# Side-chain replacements in a nanobody against a Legionella membrane-fusion protein

Target sequence: MESCCLGYTEVWFTLDIPPKTVMLPVNTLLFRAQGLQVASLDKDDKVVLKSITVRRDFGSKLEIATGVLPGDRIILNPSDGITNGETVRVVS

Starting nanobody sequence: QVQLVESGGGLVQAGGSLRLSCAASGRTDDIFIGGWFRQAPGKEREFVAVVLWGGGGTDYAHSVKGRFTISRDNAKNTVYLQMNSLKPEDTAVYYCAVALYYSEYPGYFYWGQGTQVTVSS

Predicted complex (target, then binder):
Amino acid sequence: MESCCLGYTEVWFTLDIPPKTVMLPVNTLLFRAQGLQVASLDKDDKVVLKSITVRRDFGSKLEIATGVLPGDRIILNPSDGITNGETVRVVS
Amino acid sequence: QVQLVESGGGLVQAGGSLRLSCAASGRTDDIFIGGWFRQAPGKEREFVAVVLWGGGGTDYAHSVKGRFTISRDNAKNTVYLQMNSLKPEDTAVYYCAVALYYSEYPGYFYWGQGTQVTVSS
């Protein structure tokens, strides 16, 4: 692609199915001084950083206690510098 | 509640090495993640490195990748940061941080008091 994009971004789709838990891959986490975050996308493919808490670690995936809702799209392998309001190009 | 004690800071010449230690005590069974942040004078506290307590995965800030290595000693509930090829830009107070599984405050870290690292040119 030309100079306007950072390339393609993969996302994780969260589902609200029984059991009623939100599971995320460990490579969605951002480590910020404000706490643990994930980078979600709004309907316009813009980044929304969300603070989370983890209930349990199942190895490759984490059971999320708070901060992520069913239907959220969460960026995989987010860049260190990712910030609110960035537009990304989704590859699903 | 968790108490964190950092050690190993000091003065070192550029290109040198230091190893920081962070010993955790208290509710150590609930620790999910351990890591290091740093704060230079006049700057905001920034992420340096983390290790997941259960799975052992690690991640690093871009500015330290390849030079710093985070590790954990399961028997001692201690997190280490091996810092090699130090630069004057690495001068900061280094803070140990842990997050526990589930709390009523999303994403909250427990912090140590910090240890000074000074890298002279």
């Amino acid at each position: 692609m030309e100079s306007c994009c950072l390339g393609y971004t993969e996302v994780w789709f969260t589902l609200d199915i029984p059991p009623k838990t939100v599971m995320l891959p460990v490579n969605t986490l951002l480590f910020r001084a404000q706490g643990l975050q994930v980078a979600s996308l709004d309907k316009d493919d813009k980044v929304v950083l969300k603070s989370i808490t983890v209930r349990r670690d199942f190895g490759s995936k984490l059971e999320i206690a708070t901060g992520v809702l069913p239907g959220d799209r969460i960026i995989l392998n987010p860049s260190d510098g990712i910030t609110n309001g960035e537009t990304v190009r989704v590859v699903s | 509640q968790v108490q964190l004690v950092e050690s190993g800071g000091g003065l070192v010449q550029a290109g040198g090495s230091l190893r920081l230690s962070c010993a955790a005590s208290g509710r150590t069974d609930d620790i999910f993640i351990g890591g290091w942040f740093r704060q230079a004078p006049g700057k905001e506290r920034e992420f340096v490195a983390v290790v997941l307590w259960g799975g052992g995965g690690t991640d690093y800030a871009h500015s330290v990748k390849g030079r710093f290595t985070i590790s954990r000693d399961n028997a001692k509930n201690t997190v280490y940061l091996q810092m090699n090829s130090l630069k004057p830009e690495d001068t900061a107070v280094y803070y140990c941080a842990v997050a526990l599984y589930y709390s009523e405050y999303p994403g909250y870290f427990y912090w140590g008091q910090g240890t000074q690292v000074t890298v002279s040119s």

The target is a transport-associated membrane-fusion protein from Legionella cincinnatiensis, possibly a single domain of it. The site mainly comprises two stretches, target Phe31 to Leu36 and Ser51 to Gly59, which the binder meets with its three complementarity-determining regions (CDRs) and part of its framework. Numbering is sequential along each chain.

All complex structures are predicted, and effects on binding are estimated from them, not measured. Each candidate is built from and compared with the working design, the best so far.

## 1. Position 107

Isoleucine in place of Gly107, in the binder's CDR3, underperforms in silico. The glycine forms backbone hydrogen bonds with target Leu36 and Ile52, whereas the candidate yields no reliable binding mode. A branched side chain may obstruct this close approach of the main chains.

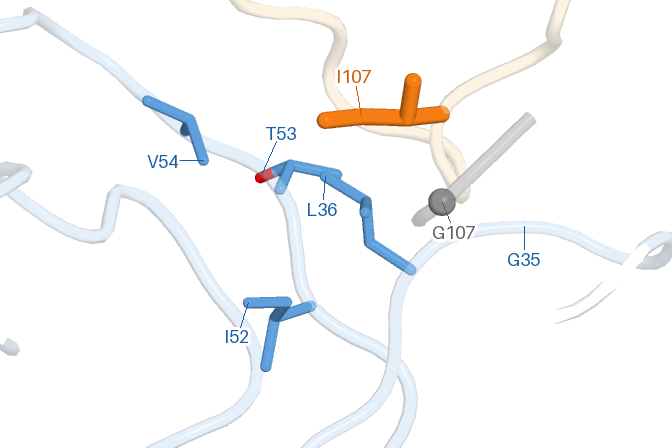
Isoleucine (orange) in place of binder Gly107 (gray), with target residues (blue) including Leu36 and Ile52. Throughout, dashed lines are the polar contacts of just the one model drawn; some don't hold up in repeat predictions, and the text doesn't count them.

## 2. Position 109

Leucine in place of CDR3 Phe109 is strongly favored by the calculation. The phenylalanine lies against target Gly35 and Leu36; leucine keeps Gly35 and exchanges Leu36 for Phe31. Hydrophobic contact with that ring plausibly outweighs losses elsewhere, including the hydrogen bond from binder His62 to target Asp80. This candidate becomes the working design.

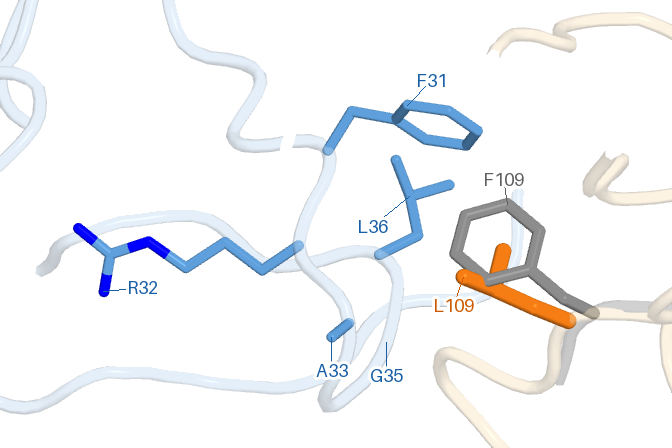
Leucine in place of binder Phe109, beside target Phe31, Gly35 and Leu36.

## 3. Positions 50 and 109

Tyrosine in place of CDR2 Val50, with tryptophan in place of Leu109, is computed to be highly unfavorable. Tyrosine retains the valine's contact with target Phe31. Tryptophan adds contacts with target Ala33 and Leu36 and a hydrogen bond to the Arg32 backbone. Crowding around Phe31 is possible, but this pair alone cannot show which replacement is responsible.

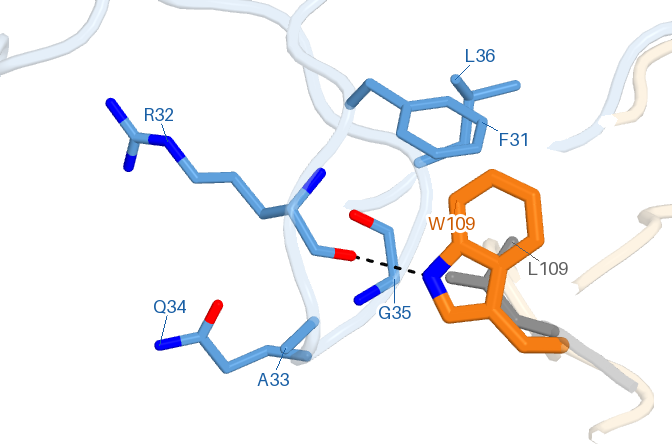
Tryptophan in place of binder Leu109, with target Phe31 through Leu36.

## 4. Position 107

The calculation disfavors arginine in place of Gly107. Both of the glycine's backbone hydrogen bonds disappear, and arginine finds no stable partner. Neighboring binder Pro106 also leaves target Ser51 and Ile52, suggesting that the long, charged side chain displaces this part of the loop.

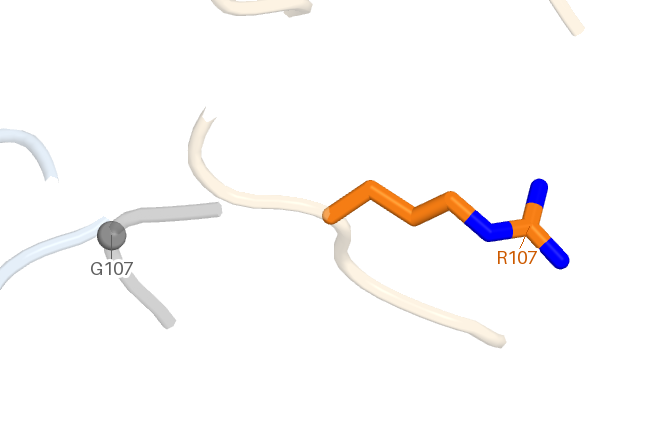
Arginine in place of binder Gly107, with the earlier binder superposed on the new pose and no target residue near enough to draw.

## 5. Position 33

Glutamate in place of CDR1 Ile33 underperforms by a wide margin in silico. Isoleucine rests on target Phe31, while the glutamate variant cannot be placed with confidence. Burying a carboxylate against a nonpolar ring would likely cost hydration with little in return.

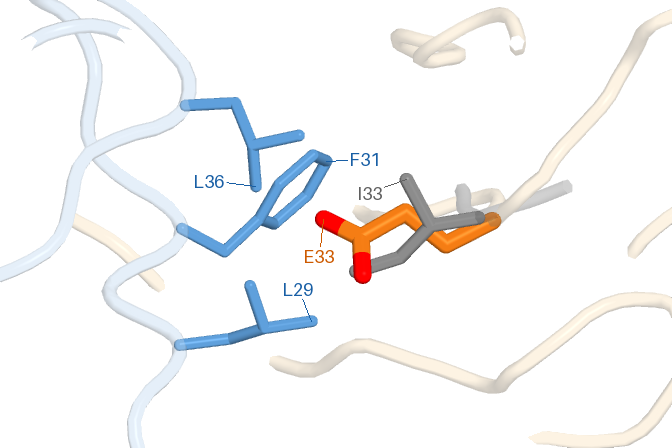
Glutamate in place of binder Ile33, superposed on the earlier pose, near target Leu29, Phe31 and Leu36.

## 6. Position 109

Glycine in place of Leu109 is strongly disfavored by the calculation. Contact with target Phe31 and Gly35 is lost, as are the backbone hydrogen bonds of binder Gly107. The leucine therefore appears both to cover hydrophobic surface and to steady CDR3.

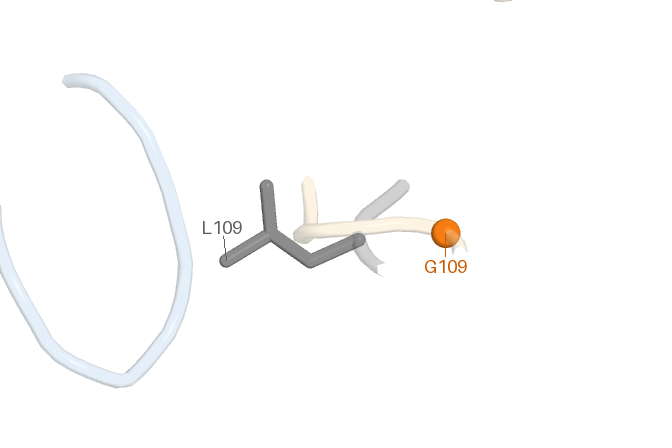
Glycine in place of binder Leu109, with the earlier binder superposed on the new pose and no target residue within drawing range.

## 7. Position 101

Tryptophan in place of CDR3 Tyr101 is computed to be markedly unfavorable. Both rings lie along target Val54, Arg55, Arg56 and Asp57, so the contacts do not explain the decline.

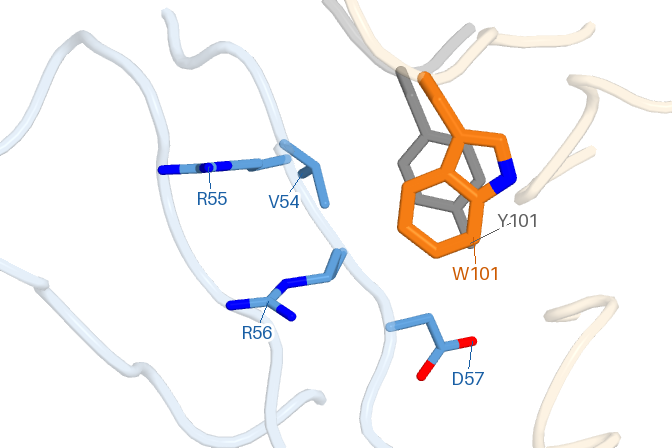
Tryptophan in place of binder Tyr101, alongside target Val54 through Asp57.

## 8. Position 35

With tryptophan in place of CDR1 Gly35, the candidate greatly underperforms in silico. The glycine only grazes target Phe31, and the variant has no dependable pose. The bulky indole probably intrudes on space needed by that ring or the binder residues around it.

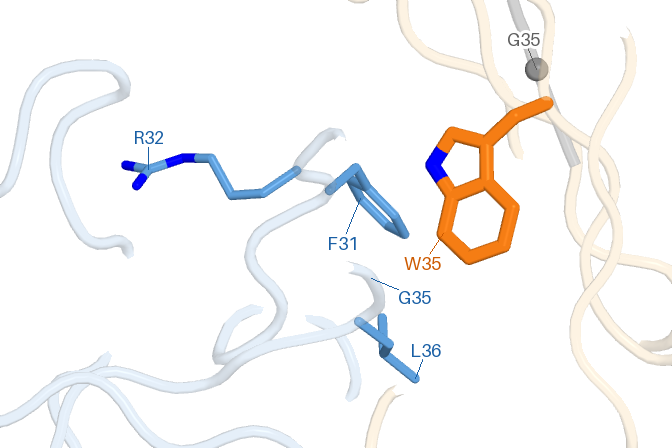
Tryptophan in place of binder Gly35, near target Phe31, Arg32 and Leu36.

## 9. Position 32

The calculation heavily disfavors asparagine in place of CDR1 Phe32. The phenyl ring covers target Leu36 and Val54, and with asparagine the arrangement of the complex becomes uncertain. A short polar amide is presumably a poor partner for these aliphatic side chains.

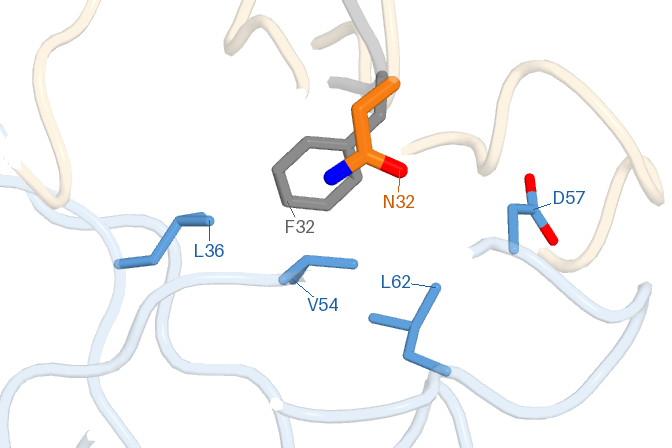
Asparagine in place of binder Phe32, facing target Leu36, Val54, Asp57 and Leu62.

## 10. Positions 101 and 107

Glutamine in place of Tyr101, together with asparagine in place of Gly107, is computed to be very unfavorable. Glutamine hydrogen-bonds to the target Asp57 backbone but gives up target Val54 and Arg55. Asparagine bonds to the target Val54 backbone instead of Leu36 and Ile52. The new bonds apparently fail to offset the lost contacts, although the two effects cannot be separated.

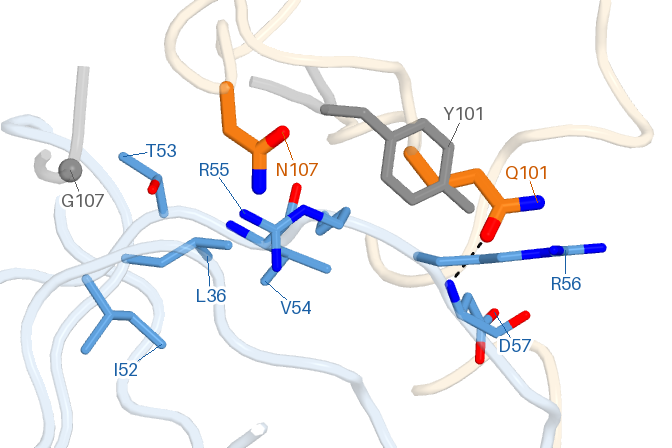
Glutamine and asparagine in place of binder Tyr101 and Gly107, with target Leu36 and Ile52 through Asp57.

## 11. Position 109

Tryptophan in place of Leu109, now alone, is computed to be about neutral, and leucine stays. The indole keeps target Phe31 and Gly35, adds Ala33 and Leu36, and bonds to the Arg32 backbone. Meanwhile, binder Pro106 and Arg45 lose their contacts, perhaps cancelling the gain. This points to Tyr50, alone or combined with the tryptophan, as the liability in candidate 3.

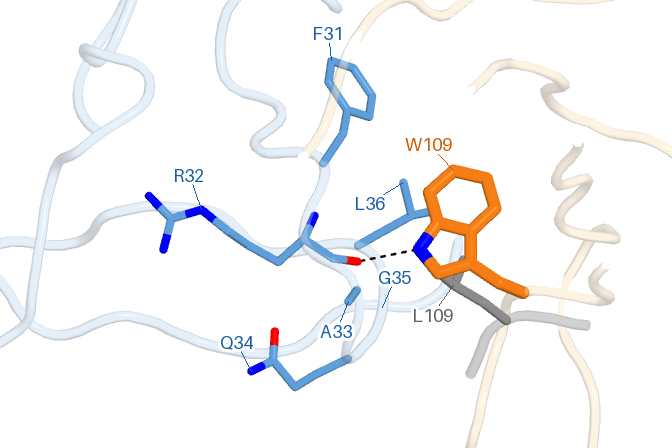
Tryptophan in place of binder Leu109, next to target Phe31, Arg32, Ala33, Gly35 and Leu36.

## 12. Position 107

Serine in place of Gly107 underperforms severely in silico. It merely brushes target Gly35, the two backbone hydrogen bonds are gone, and the binder shifts, drawing its framework Phe37 away from target Arg32 and Ala33. Even a small side chain seems incompatible with the geometry that glycine allows.

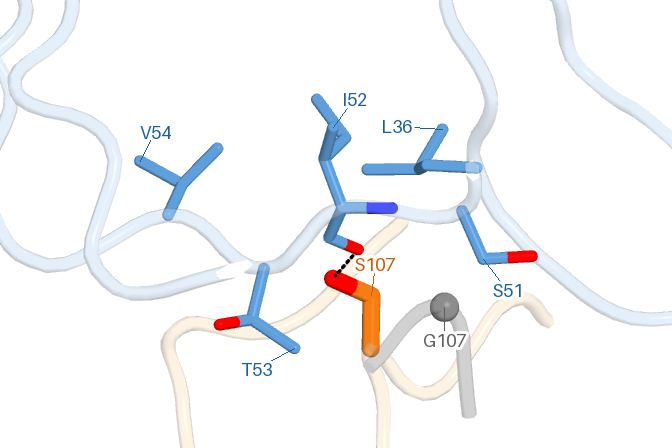
Serine in place of binder Gly107, with target Leu36 and Ser51 through Val54.

## 13. Positions 106 and 109

Glutamine in place of both CDR3 Pro106 and Leu109 is disfavored by the calculation. Gln106 bonds to the target Ser51 backbone and trades contact with Ile52 for Thr53, while Gln109 has no persistent contact. Binder Phe37 also leaves target Phe31. Reduced nonpolar packing may be the cause, but neither replacement is tested alone.

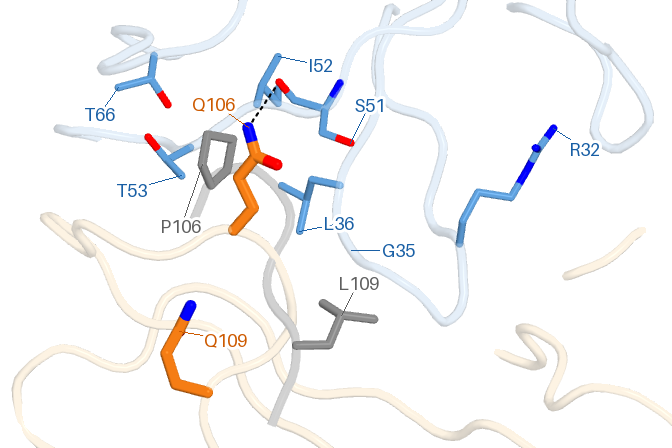
Glutamines in place of binder Pro106 and Leu109, near target Gly35, Leu36, Ser51, Ile52 and Thr53.

## 14. Position 102

Asparagine in place of CDR3 Tyr102 outperforms the working design in silico and is carried forward. Both residues form a backbone hydrogen bond with target Val54 and lie against Arg55. The aromatic ring thus seems dispensable, though these unchanged contacts leave the gain unexplained.

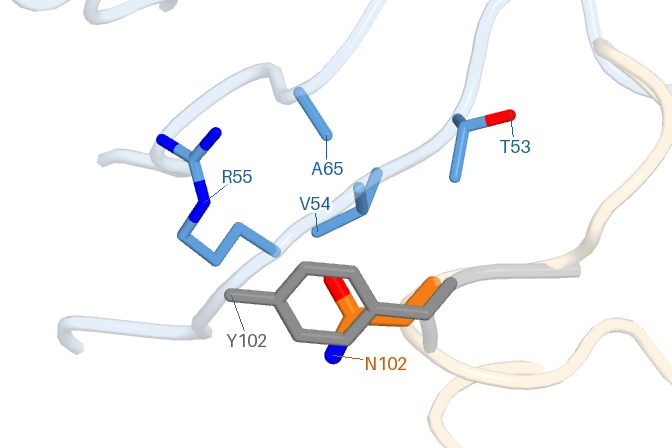
Asparagine in place of binder Tyr102, beside target Thr53, Val54 and Arg55.

## 15. Positions 54 and 101

Valine in place of CDR2 Gly54, with leucine in place of Tyr101, is computed to be favorable. Where glycine scarcely reaches target Asp57, valine sits against both Asp57 and Gly59. Leucine keeps target Val54 and Arg56 but releases Arg55 and Asp57, and binder Ser103 loses a hydrogen bond to target Thr53. The aliphatic pair may fit this edge of the site more closely. Neither can be credited separately, and both enter the working design.

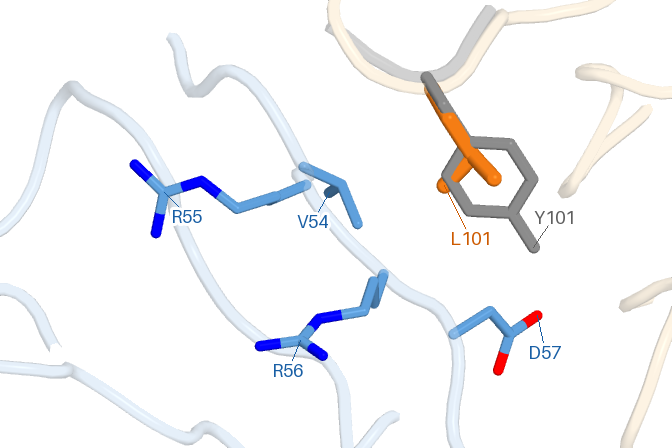
Leucine in place of binder Tyr101, along target Val54, Arg55, Arg56 and Asp57.

## 16. Position 106

Asparagine in place of Pro106 is computed to be strongly unfavorable. Proline nestles against target Ser51 and Ile52, whereas asparagine touches only Thr53. The rigid ring may both supply nonpolar contact and shape the loop beside binder Gly107.

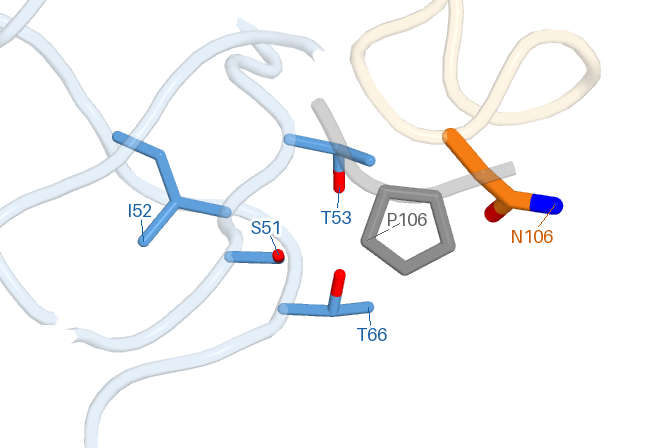
Asparagine in place of binder Pro106, near target Ser51, Ile52 and Thr53.

## 17. Position 50

Proline in place of Val50 is sharply disfavored by the calculation. Contact with target Phe31 lapses, and proline, lacking a backbone NH, may also distort the binder's strand. The candidate loses the like-charge approach of binder Asp59 to target Asp80, but this does not compensate.

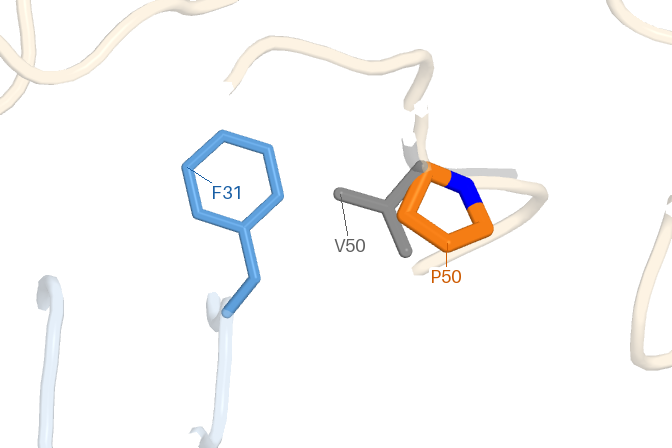
Proline in place of binder Val50, with target Phe31.

## Final design and preferences of the target

Candidate 15 is the best design overall. It carries valine in place of Gly54, leucine in place of Tyr101, asparagine in place of Tyr102 and leucine in place of Phe109. It far outperforms the starting nanobody in silico, with a confidently predicted interface.

Final sequence: QVQLVESGGGLVQAGGSLRLSCAASGRTDDIFIGGWFRQAPGKEREFVAVVLWVGGGTDYAHSVKGRFTISRDNAKNTVYLQMNSLKPEDTAVYYCAVALLNSEYPGYLYWGQGTQVTVSS

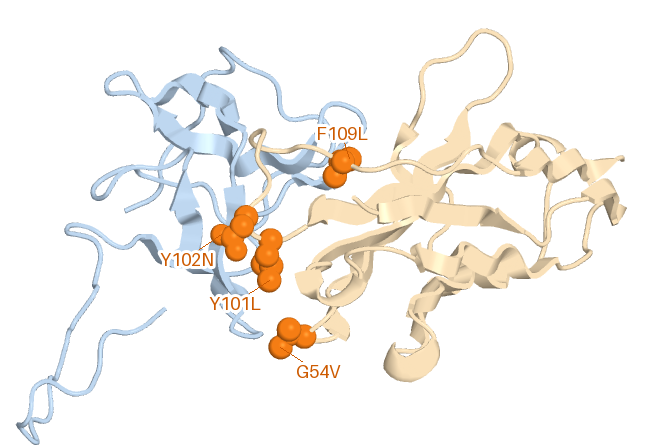
The final complex, with the target in pale blue, the binder in pale orange and side chains that differ from the start as orange spheres.

The predictions favor a nonpolar enclosure for target Phe31, formed by binder Ile33, Phe37, Phe47, Val50 and Leu109, with Gly35 leaving room. At binder position 109, leucine and tryptophan both reach this ring and fare comparably. Binder Phe32 supplies a second hydrophobic contact, over target Leu36 and Val54.

In CDR3, the calculations favor Pro106 against target Ser51 and Ile52, followed by Gly107 for backbone bonding to target Leu36 and Ile52. Along target Val54 to Gly59, they prefer modest side chains: binder Asn102, which keeps its backbone hydrogen bond, and binder Val54 and Leu101 as a pair.

The predictions argue against any of the tested side chains at binder position 107, polar or charged residues at 32, 33 and 106, glycine at 109, tryptophan at 35 or 101, and proline or probably tyrosine at 50. Added contacts and hydrogen bonds bring no computed benefit in the candidates that disturb the packing around target Phe31 or the seating of binder Pro106 and Gly107.